The surface covered here belongs to ribonuclease VapC from Methylobacterium. It takes in the exposed face of a helix, where hydrophobic side chains sit beside a glutamate, along with nearby loops and the end of the chain. An 85-residue minibinder lays a sheet across this patch. The structures and binding effects described below are all computational predictions, not measurements.

Target sequence: MIVVDTSAFVAILAEEPEATIFSELLSLAGRRVMSAGTYLECAIVAAGRFGGGVDLDRWLERRSIEVLPVDHALARRAADAFARYGKGRHPAALNFGDCFAYALATALDAPLLFKGEDFARTDVARAGP

Starting binder: MKVVKGTAEDVEKMIELGKELVKNGLVKEEDMRVIFTKHHKALLILRFDPKYRDEIKEKFKKLKKEINAGIWIYEKAGLAVIMLN

Structure prediction before any mutation:
Amino acid sequence: MIVVDTSAFVAILAEEPEATIFSELLSLAGRRVMSAGTYLECAIVAAGRFGGGVDLDRWLERRSIEVLPVDHALARRAADAFARYGKGRHPAALNFGDCFAYALATALDAPLLFKGEDFARTDVARAGP
Amino acid sequence: MKVVKGTAEDVEKMIELGKELVKNGLVKEEDMRVIFTKHHKALLILRFDPKYRDEIKEKFKKLKKEINAGIWIYEKAGLAVIMLN
């Protein structure tokens, strides 16, 4: 199982150096998930950075990526993540959206697929180099 | 596919590990990818049953002593990446 962060979605869309590795890890994973909080962040990024040229639901469907709800337990875990690693509290500087990705990955005891330094400065298990 | 001189032996050792894992029943052939990209010299990406994680780790530890590669193992997910740059 892999949990997908917005930064992995962006890396694949923009064909960054990590795009092939990320695509193959998603293909090989037994299950692929993201939180509904991450879904919203992806939708905002797709509209802003890619000019609305991405059908996000179709993109996720083609890759068999499940979108999981944010219930109260996950929201509490995300709040704890912000208290520990949040912007202004820790060098990881997790933002609002990052906390949902971190919370889901740690709740499922699953690696998070991400790019960049923010999550690398947390205790989350990393999926990919 | 082109193999760069000076890294051909490392790529060969990585591929031979992949073949050994399949031969020993640790990884299914369909669950393994050998990839050459313009960003990386060679990649081995695979899925394994987590019950074999100790055997997989031992094989990768041995390979890491022989080649200069990045190796990542996600034991609970049963995923691994070997990257030659």

The target's helix presents T20, I21, E24, L25, S27 and L28, with P17 and A29 in the loops at either end. To the side lie D109, P111 and the tail from R126 to P129. Each step makes one substitution in the best design so far and is compared with that design.

## Step 1: R33K

In this binder, R33K is predicted to reduce binding. R33, on the binder's first strand, forms a salt bridge with the target's E24 and lies against both E24 and L28. Lysine keeps the salt bridge and adds a hydrogen bond to S27, but loses L28. Arginine's longer reach and flat tip probably let it serve the charged and hydrophobic neighbors together, so R33 stays.

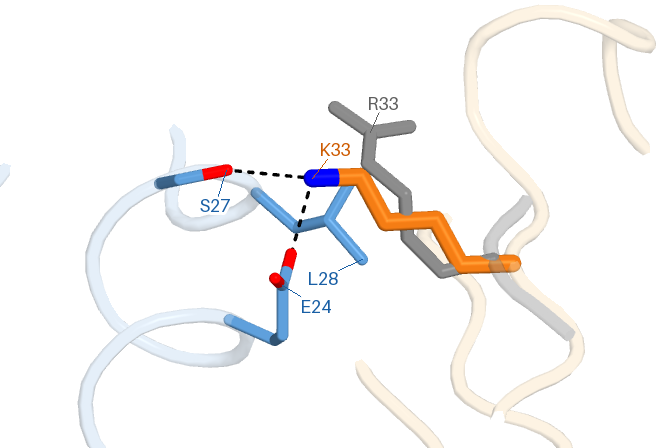
R33K beside the target's E24, S27 and L28, with the old side chain in gray, the new one in orange and target residues in blue. Only one of the repeated predictions is pictured each time, with dashes for its possible hydrogen bonds; the discussion ignores those that don't recur across predictions.

## Step 2: R33Y

Computationally, the binder carrying R33Y compares very unfavorably with the best design so far. The variant cannot be placed on the target with confidence, so its contacts are unknown. A reasonable guess is that a rigid, neutral ring cannot replace arginine's pairing with the target's E24.

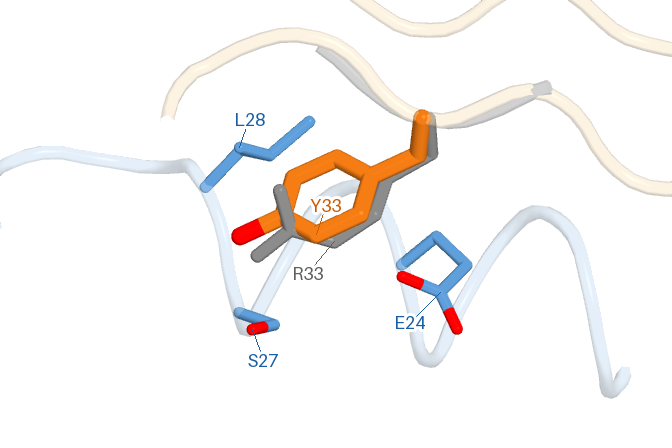
R33Y laid onto the earlier design's pose, with the target's E24, S27 and L28.

## Step 3: Y74A

Once Y74A is made, the predicted interaction with the target is greatly strengthened. Y74, on the binder's third strand, rests against the target's R126, A127 and G128 and hydrogen-bonds to the G128 backbone. Alanine keeps only A127.

The interesting part is what the neighbors do. The binder's W72, already against P129, now reaches R126 and G128 too, and its I45 picks up the target's I21, although L79 loses the target's I2. My reading is that the tyrosine props the surfaces apart, and removing it lets the sheet settle, which is worth more than the hydrogen bond. Y74A is carried forward.

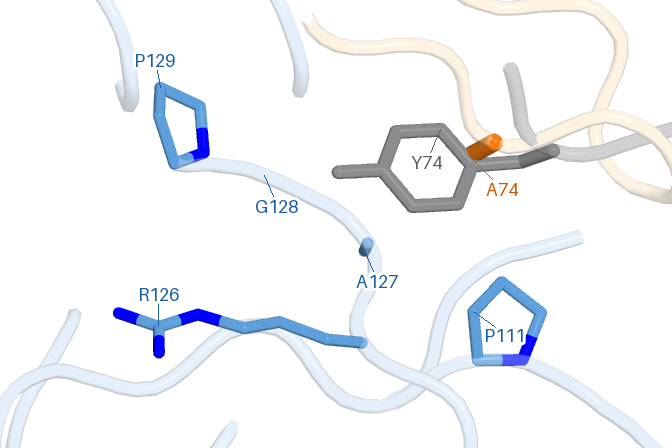
Y74A with the target's P111, R126, A127, G128 and P129.

## Step 4: A77V

The complex with the binder bearing A77V is likely about as tight as with the best design so far. Alanine and valine both meet the target's P111 from this binder loop. Elsewhere, the binder's A74 loses A127 and its L79 loses A29. A little more hydrophobic bulk seems tolerable here but finds no new partner, and A77 is retained.

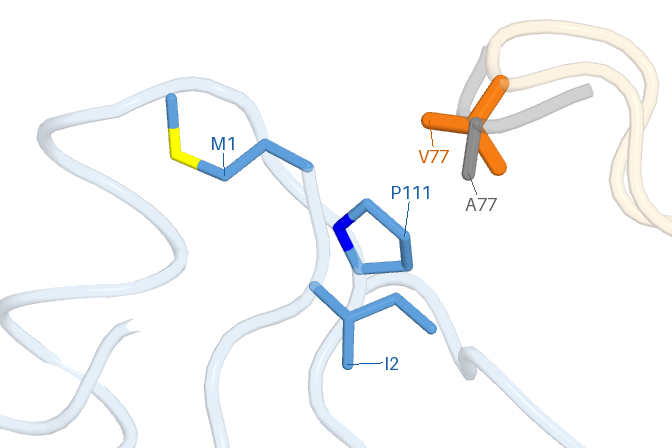
A77V with the target's M1, I2 and P111.

## Step 5: L79A

The predicted effect of L79A on binding is strongly unfavorable. From the binder's fourth strand, L79 nestles against the target's L25, L28 and A29, whereas alanine makes no lasting contact. The binder also loses the A74 contact with A127, the M83 contact with P129 and the K76 salt bridge to D109. Such scattered losses suggest that this leucine helps seat the whole sheet, so it stays.

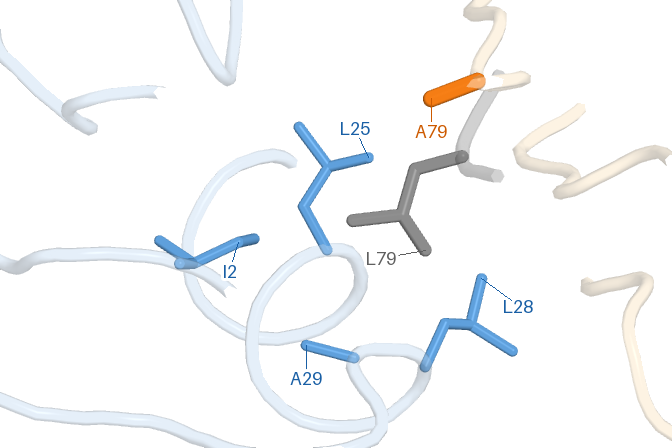
L79A with the target's I2, L25, L28 and A29.

## Step 6: I35L

For I35L, the computed result is a gain in binding. I35, on the binder's first strand, touches the target's T20 and E24, while leucine touches only E24. The contacts alone don't explain the improvement. Moving the branch point away from the backbone may simply give an easier fit against the helix. The best design so far now carries Y74A+I35L.

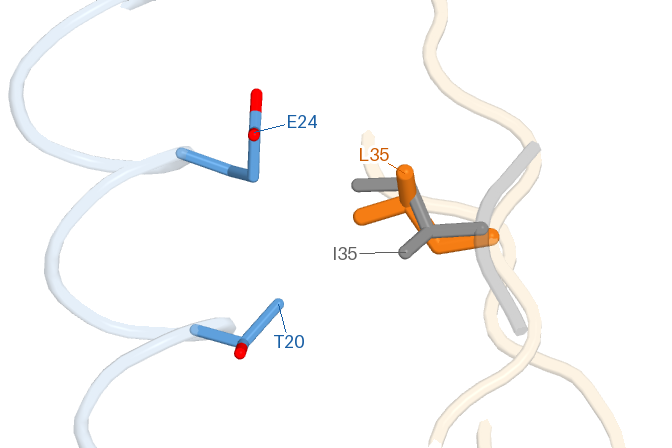
I35L with the target's T20 and E24.

## Step 7: H40M

In this binder, H40M is expected to reduce binding sharply. H40 sits in a binder loop and only grazes the target's I21, and methionine holds no contact at all. The larger changes are elsewhere: the binder's I45 loses I21 and L25, and its L79 loses L25. The histidine may be shaping the loop in a way that positions the sheet. It is retained.

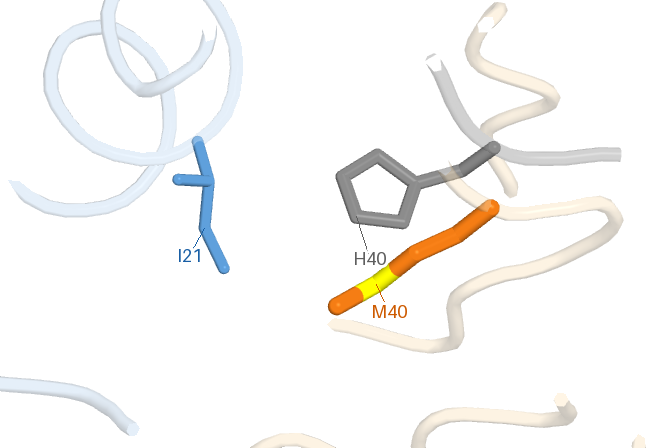
H40M with the target's I21.

## Step 8: V81A

In the model, the binder carrying V81A binds far less favorably than the best design so far. V81, on the fourth strand, covers the target's I21 and L25, and alanine falls short of both. The binder's I45 also loses I21, W72 loses R126, and R33 no longer lies along E24.

New polar contacts appear, a hydrogen bond from R33 to the target's S27 and a salt bridge from K38 to its E15. They apparently cannot make up for a gap in the hydrophobic center, and V81 stays.

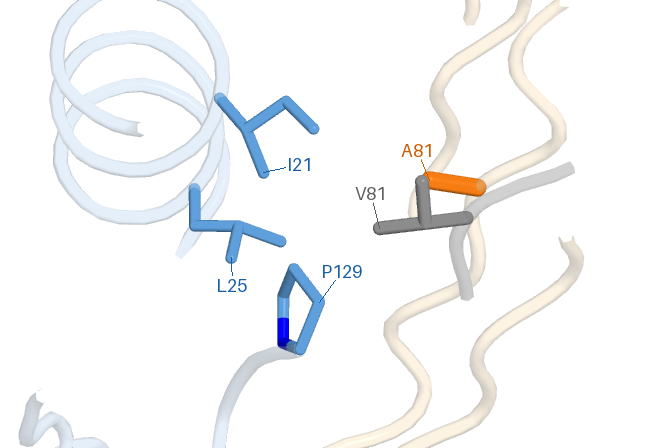
V81A with the target's I21, L25 and P129.

## Step 9: H40R

With H40R in place, the modelled interaction is badly undermined. Arginine gives up the histidine's light touch on the target's I21, and the binder's V81 loses I21 as well. A neutral and a charged replacement have now both fared poorly, so charge alone is an unlikely cause. Both are long and flexible, which fits a structural role for the compact ring, though the contacts don't establish one.

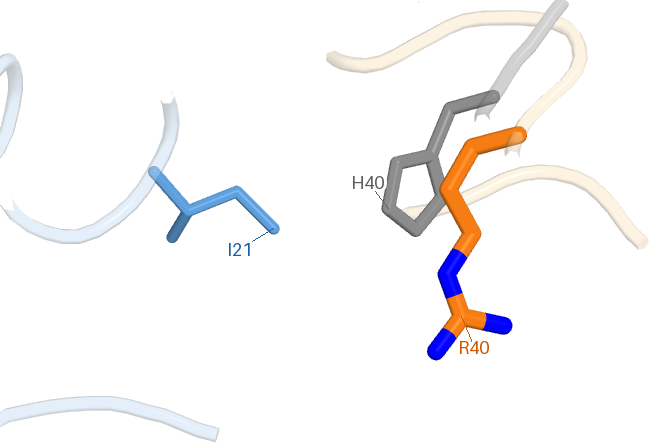
H40R with the target's I21.

## Step 10: I45A

The complex with the binder bearing I45A is likely much looser than with the best design so far. I45, on the second strand, spans the target's I21, E24, L25 and L28. Alanine only brushes E24 and L28, and the binder's R33 stops lying along E24. A methyl group presumably leaves a hollow over the most hydrophobic part of the helix, so I45 is kept.

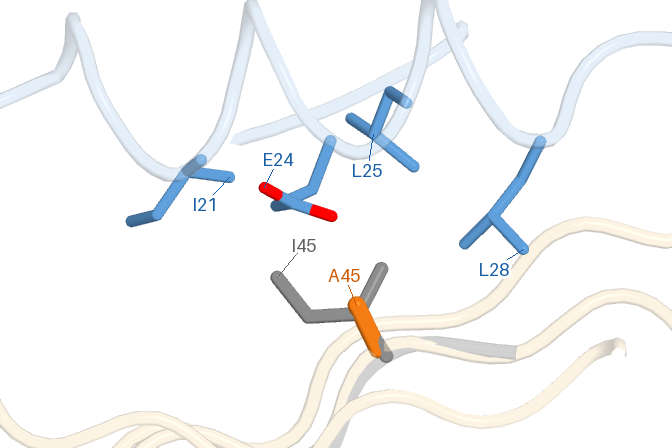
I45A with the target's I21, E24, L25 and L28.

## Step 11: H39Q

H39Q has essentially no predicted effect on binding. From this binder loop, histidine and glutamine each rest against the target's P17. A proline ring offers surface but no hydrogen-bonding group, so another side chain of similar reach can plausibly do the job. With nothing gained, H39 remains.

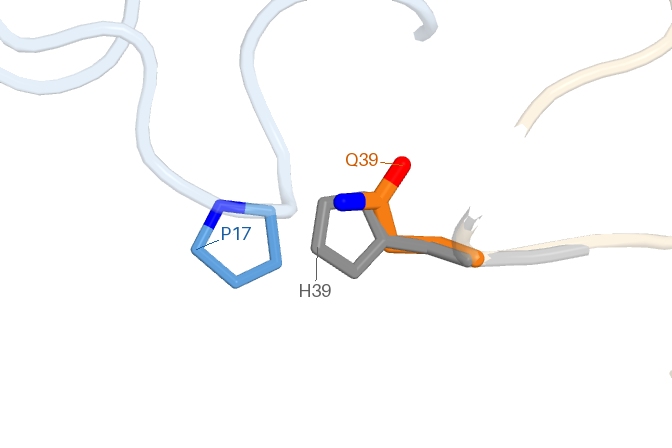
H39Q with the target's P17.

## Step 12: T37M

For T37M, the prediction is a large loss of binding. T37, in the same binder loop, sits against the target's T20. Methionine skims P17, T20 and I21 without settling on any of them. Meanwhile the binder's H39 loses P17, and both I45 and L79 lose L25. The longer side chain probably holds this edge away from the helix, and T37 stays.

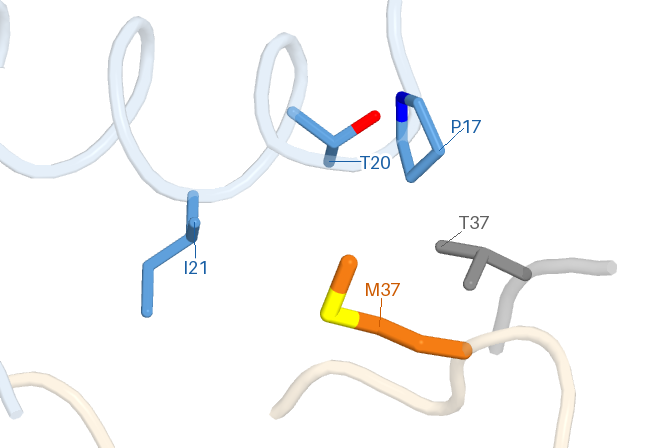
T37M with the target's P17, T20 and I21.

## Step 13: A77S

In this binder, A77S cuts predicted binding substantially. Serine trades the contact with the target's P111 for a hydrogen bond to the backbone of M1. The binder's W72 gains a hydrogen bond to the R126 backbone, but I45 loses I21 and L25, and L79 loses L25.

Since valine is tolerated here, polarity is a likelier culprit than size. The hydroxyl may draw the binder into a position that fits the helix less well. A77 is kept.

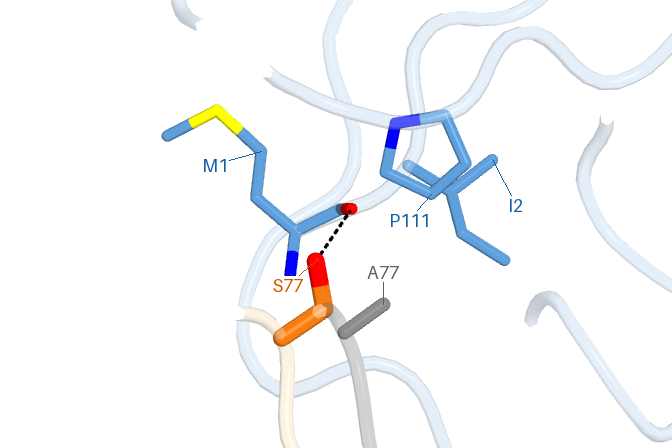
A77S with the target's M1, I2 and P111.

## Step 14: K76I

Computationally, the binder carrying K76I binds less well than the best design so far. K76, in the binder loop between the third and fourth strands, lies against the target's D109 and forms a salt bridge with it. Isoleucine hardly reaches D109 and has no charge to offer it. The missing ion pair is the simplest explanation, and K76 stays.

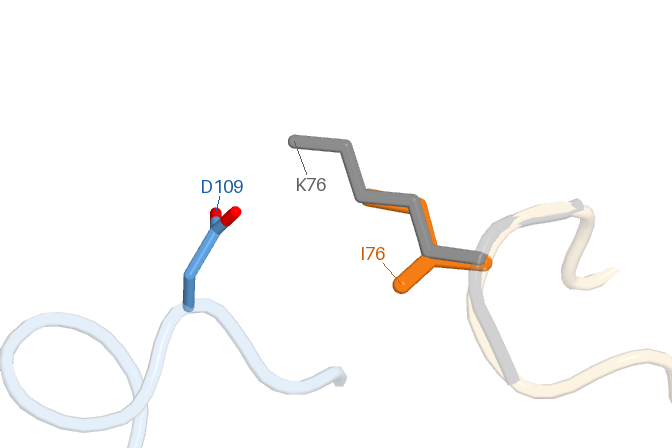
K76I with the target's D109.

## Step 15: R33E

Once R33E is made, the predicted interaction is severely weakened. The salt bridge to the target's E24 and the contact with L28 give way to a negative charge close to E24, which should repel it. The position now shows a sensible order: arginine does best, lysine keeps the charge and costs something, and tyrosine and glutamate cost much more. R33 remains.

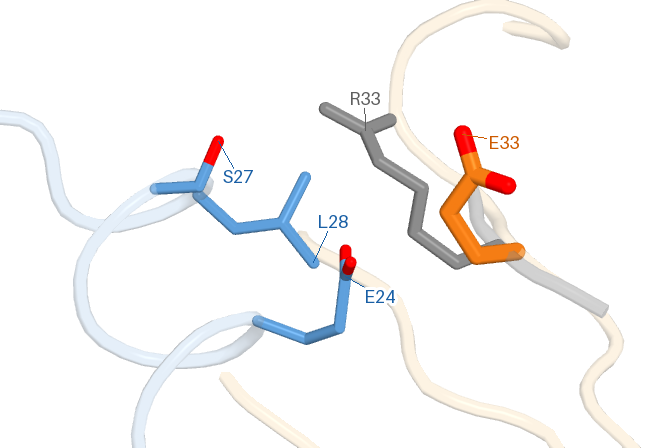
R33E with the target's E24, S27 and L28.

## Step 16: M83F

The complex with the binder bearing M83F is likely looser than with the best design so far. M83, on the fourth strand, bridges the target's I21 and P129, linking helix and tail. Phenylalanine keeps hold of neither. Both side chains are hydrophobic, so methionine's advantage is probably that it can bend into a space a rigid ring cannot use. M83 is retained.

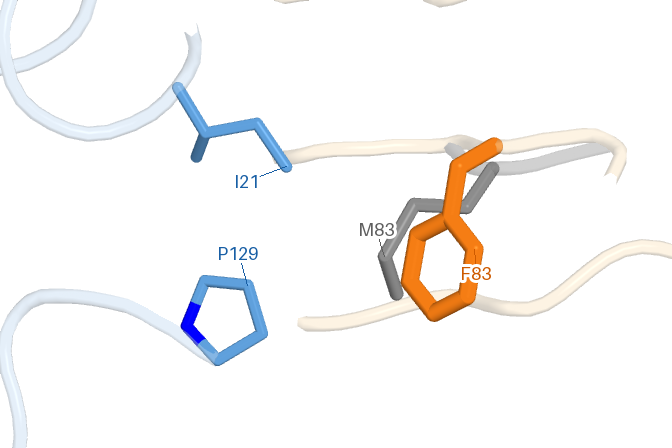
M83F with the target's I21 and P129.

## Step 17: L79I

The computed effect of L79I on binding is strongly unfavorable. Leucine's close fit with the target's L25, L28 and A29 becomes a glancing approach to I2, L25 and A127. The binder's V81 also loses L25, and M83 loses P129. Isoleucine has the same volume but branches nearer the backbone. Taken with L79A, this suggests the site needs leucine's reach and shape, and L79 stays.

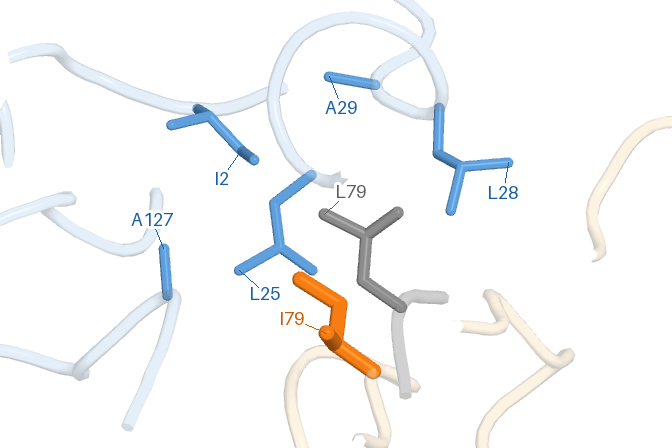
L79I with the target's I2, L25, L28, A29 and A127.

## Step 18: D31I

For D31I, the prediction is a loss of binding. D31, in a binder loop, only just meets the target's L28, and isoleucine gets no better grip. The binder's I45 also loses L25. The local contacts don't account for the result, though aspartate may suit the loop's shape or its exposure to water. D31 is kept.

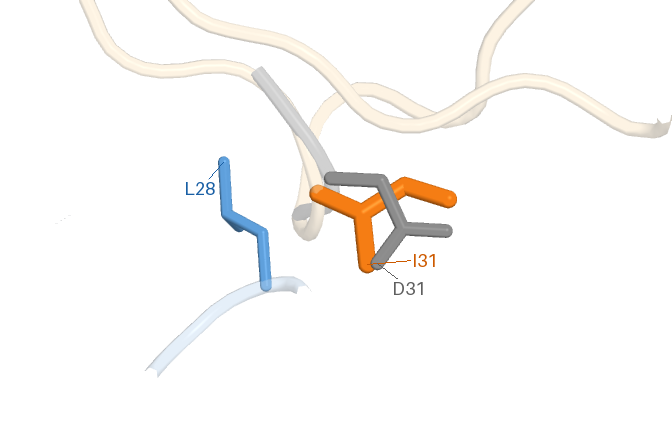
D31I with the target's L28.

## The resulting design

The best design overall carries Y74A+I35L. Its predicted binding is far better than that of the starting binder, and its interface is modelled with confidence.

Final binder: MKVVKGTAEDVEKMIELGKELVKNGLVKEEDMRVLFTKHHKALLILRFDPKYRDEIKEKFKKLKKEINAGIWIAEKAGLAVIMLN

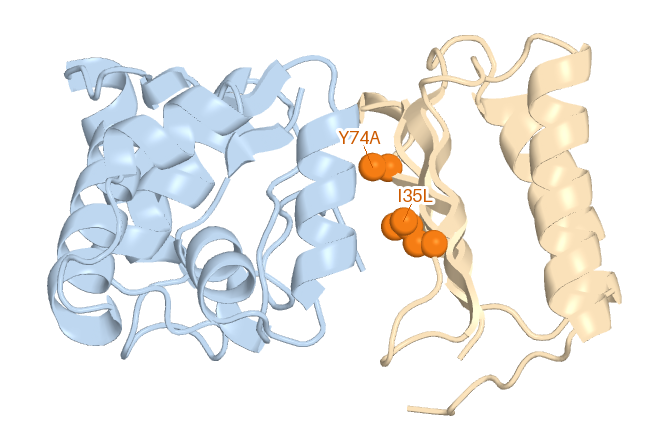
The whole final complex, with the target in pale blue, the binder in pale orange and the side chains that differ from the start as orange spheres.

## What this target wants

Above all, the predictions favor closely fitted hydrophobic cover for the target's I21, L25 and L28. The binder's I45, L79 and V81 carry this center, and shortening any of them to alanine is very costly. Shape matters too, with leucine preferred to isoleucine at binder positions 79 and 35, and methionine to phenylalanine at 83.

Around that center, the models favor positive charges facing the target's acids: arginine at 33 for E24 and lysine at 76 for D109. At the target's tail, they favor a small residue at 74, which appears to let W72 spread from R126 to P129. Position 77 suits a small nonpolar side chain against P111. In the binder loop by the start of the helix, T37 and H40 are best left alone, while 39 accepts histidine or glutamine.

The predictions argue against an acid or a tyrosine at 33, long side chains at 37 or 40, and an isoleucine in place of D31. They also warn against prizing a hydrogen bond for its own sake. R33K, V81A and A77S each gain hydrogen bonding while losing hydrophobic contact, and each is predicted to bind worse.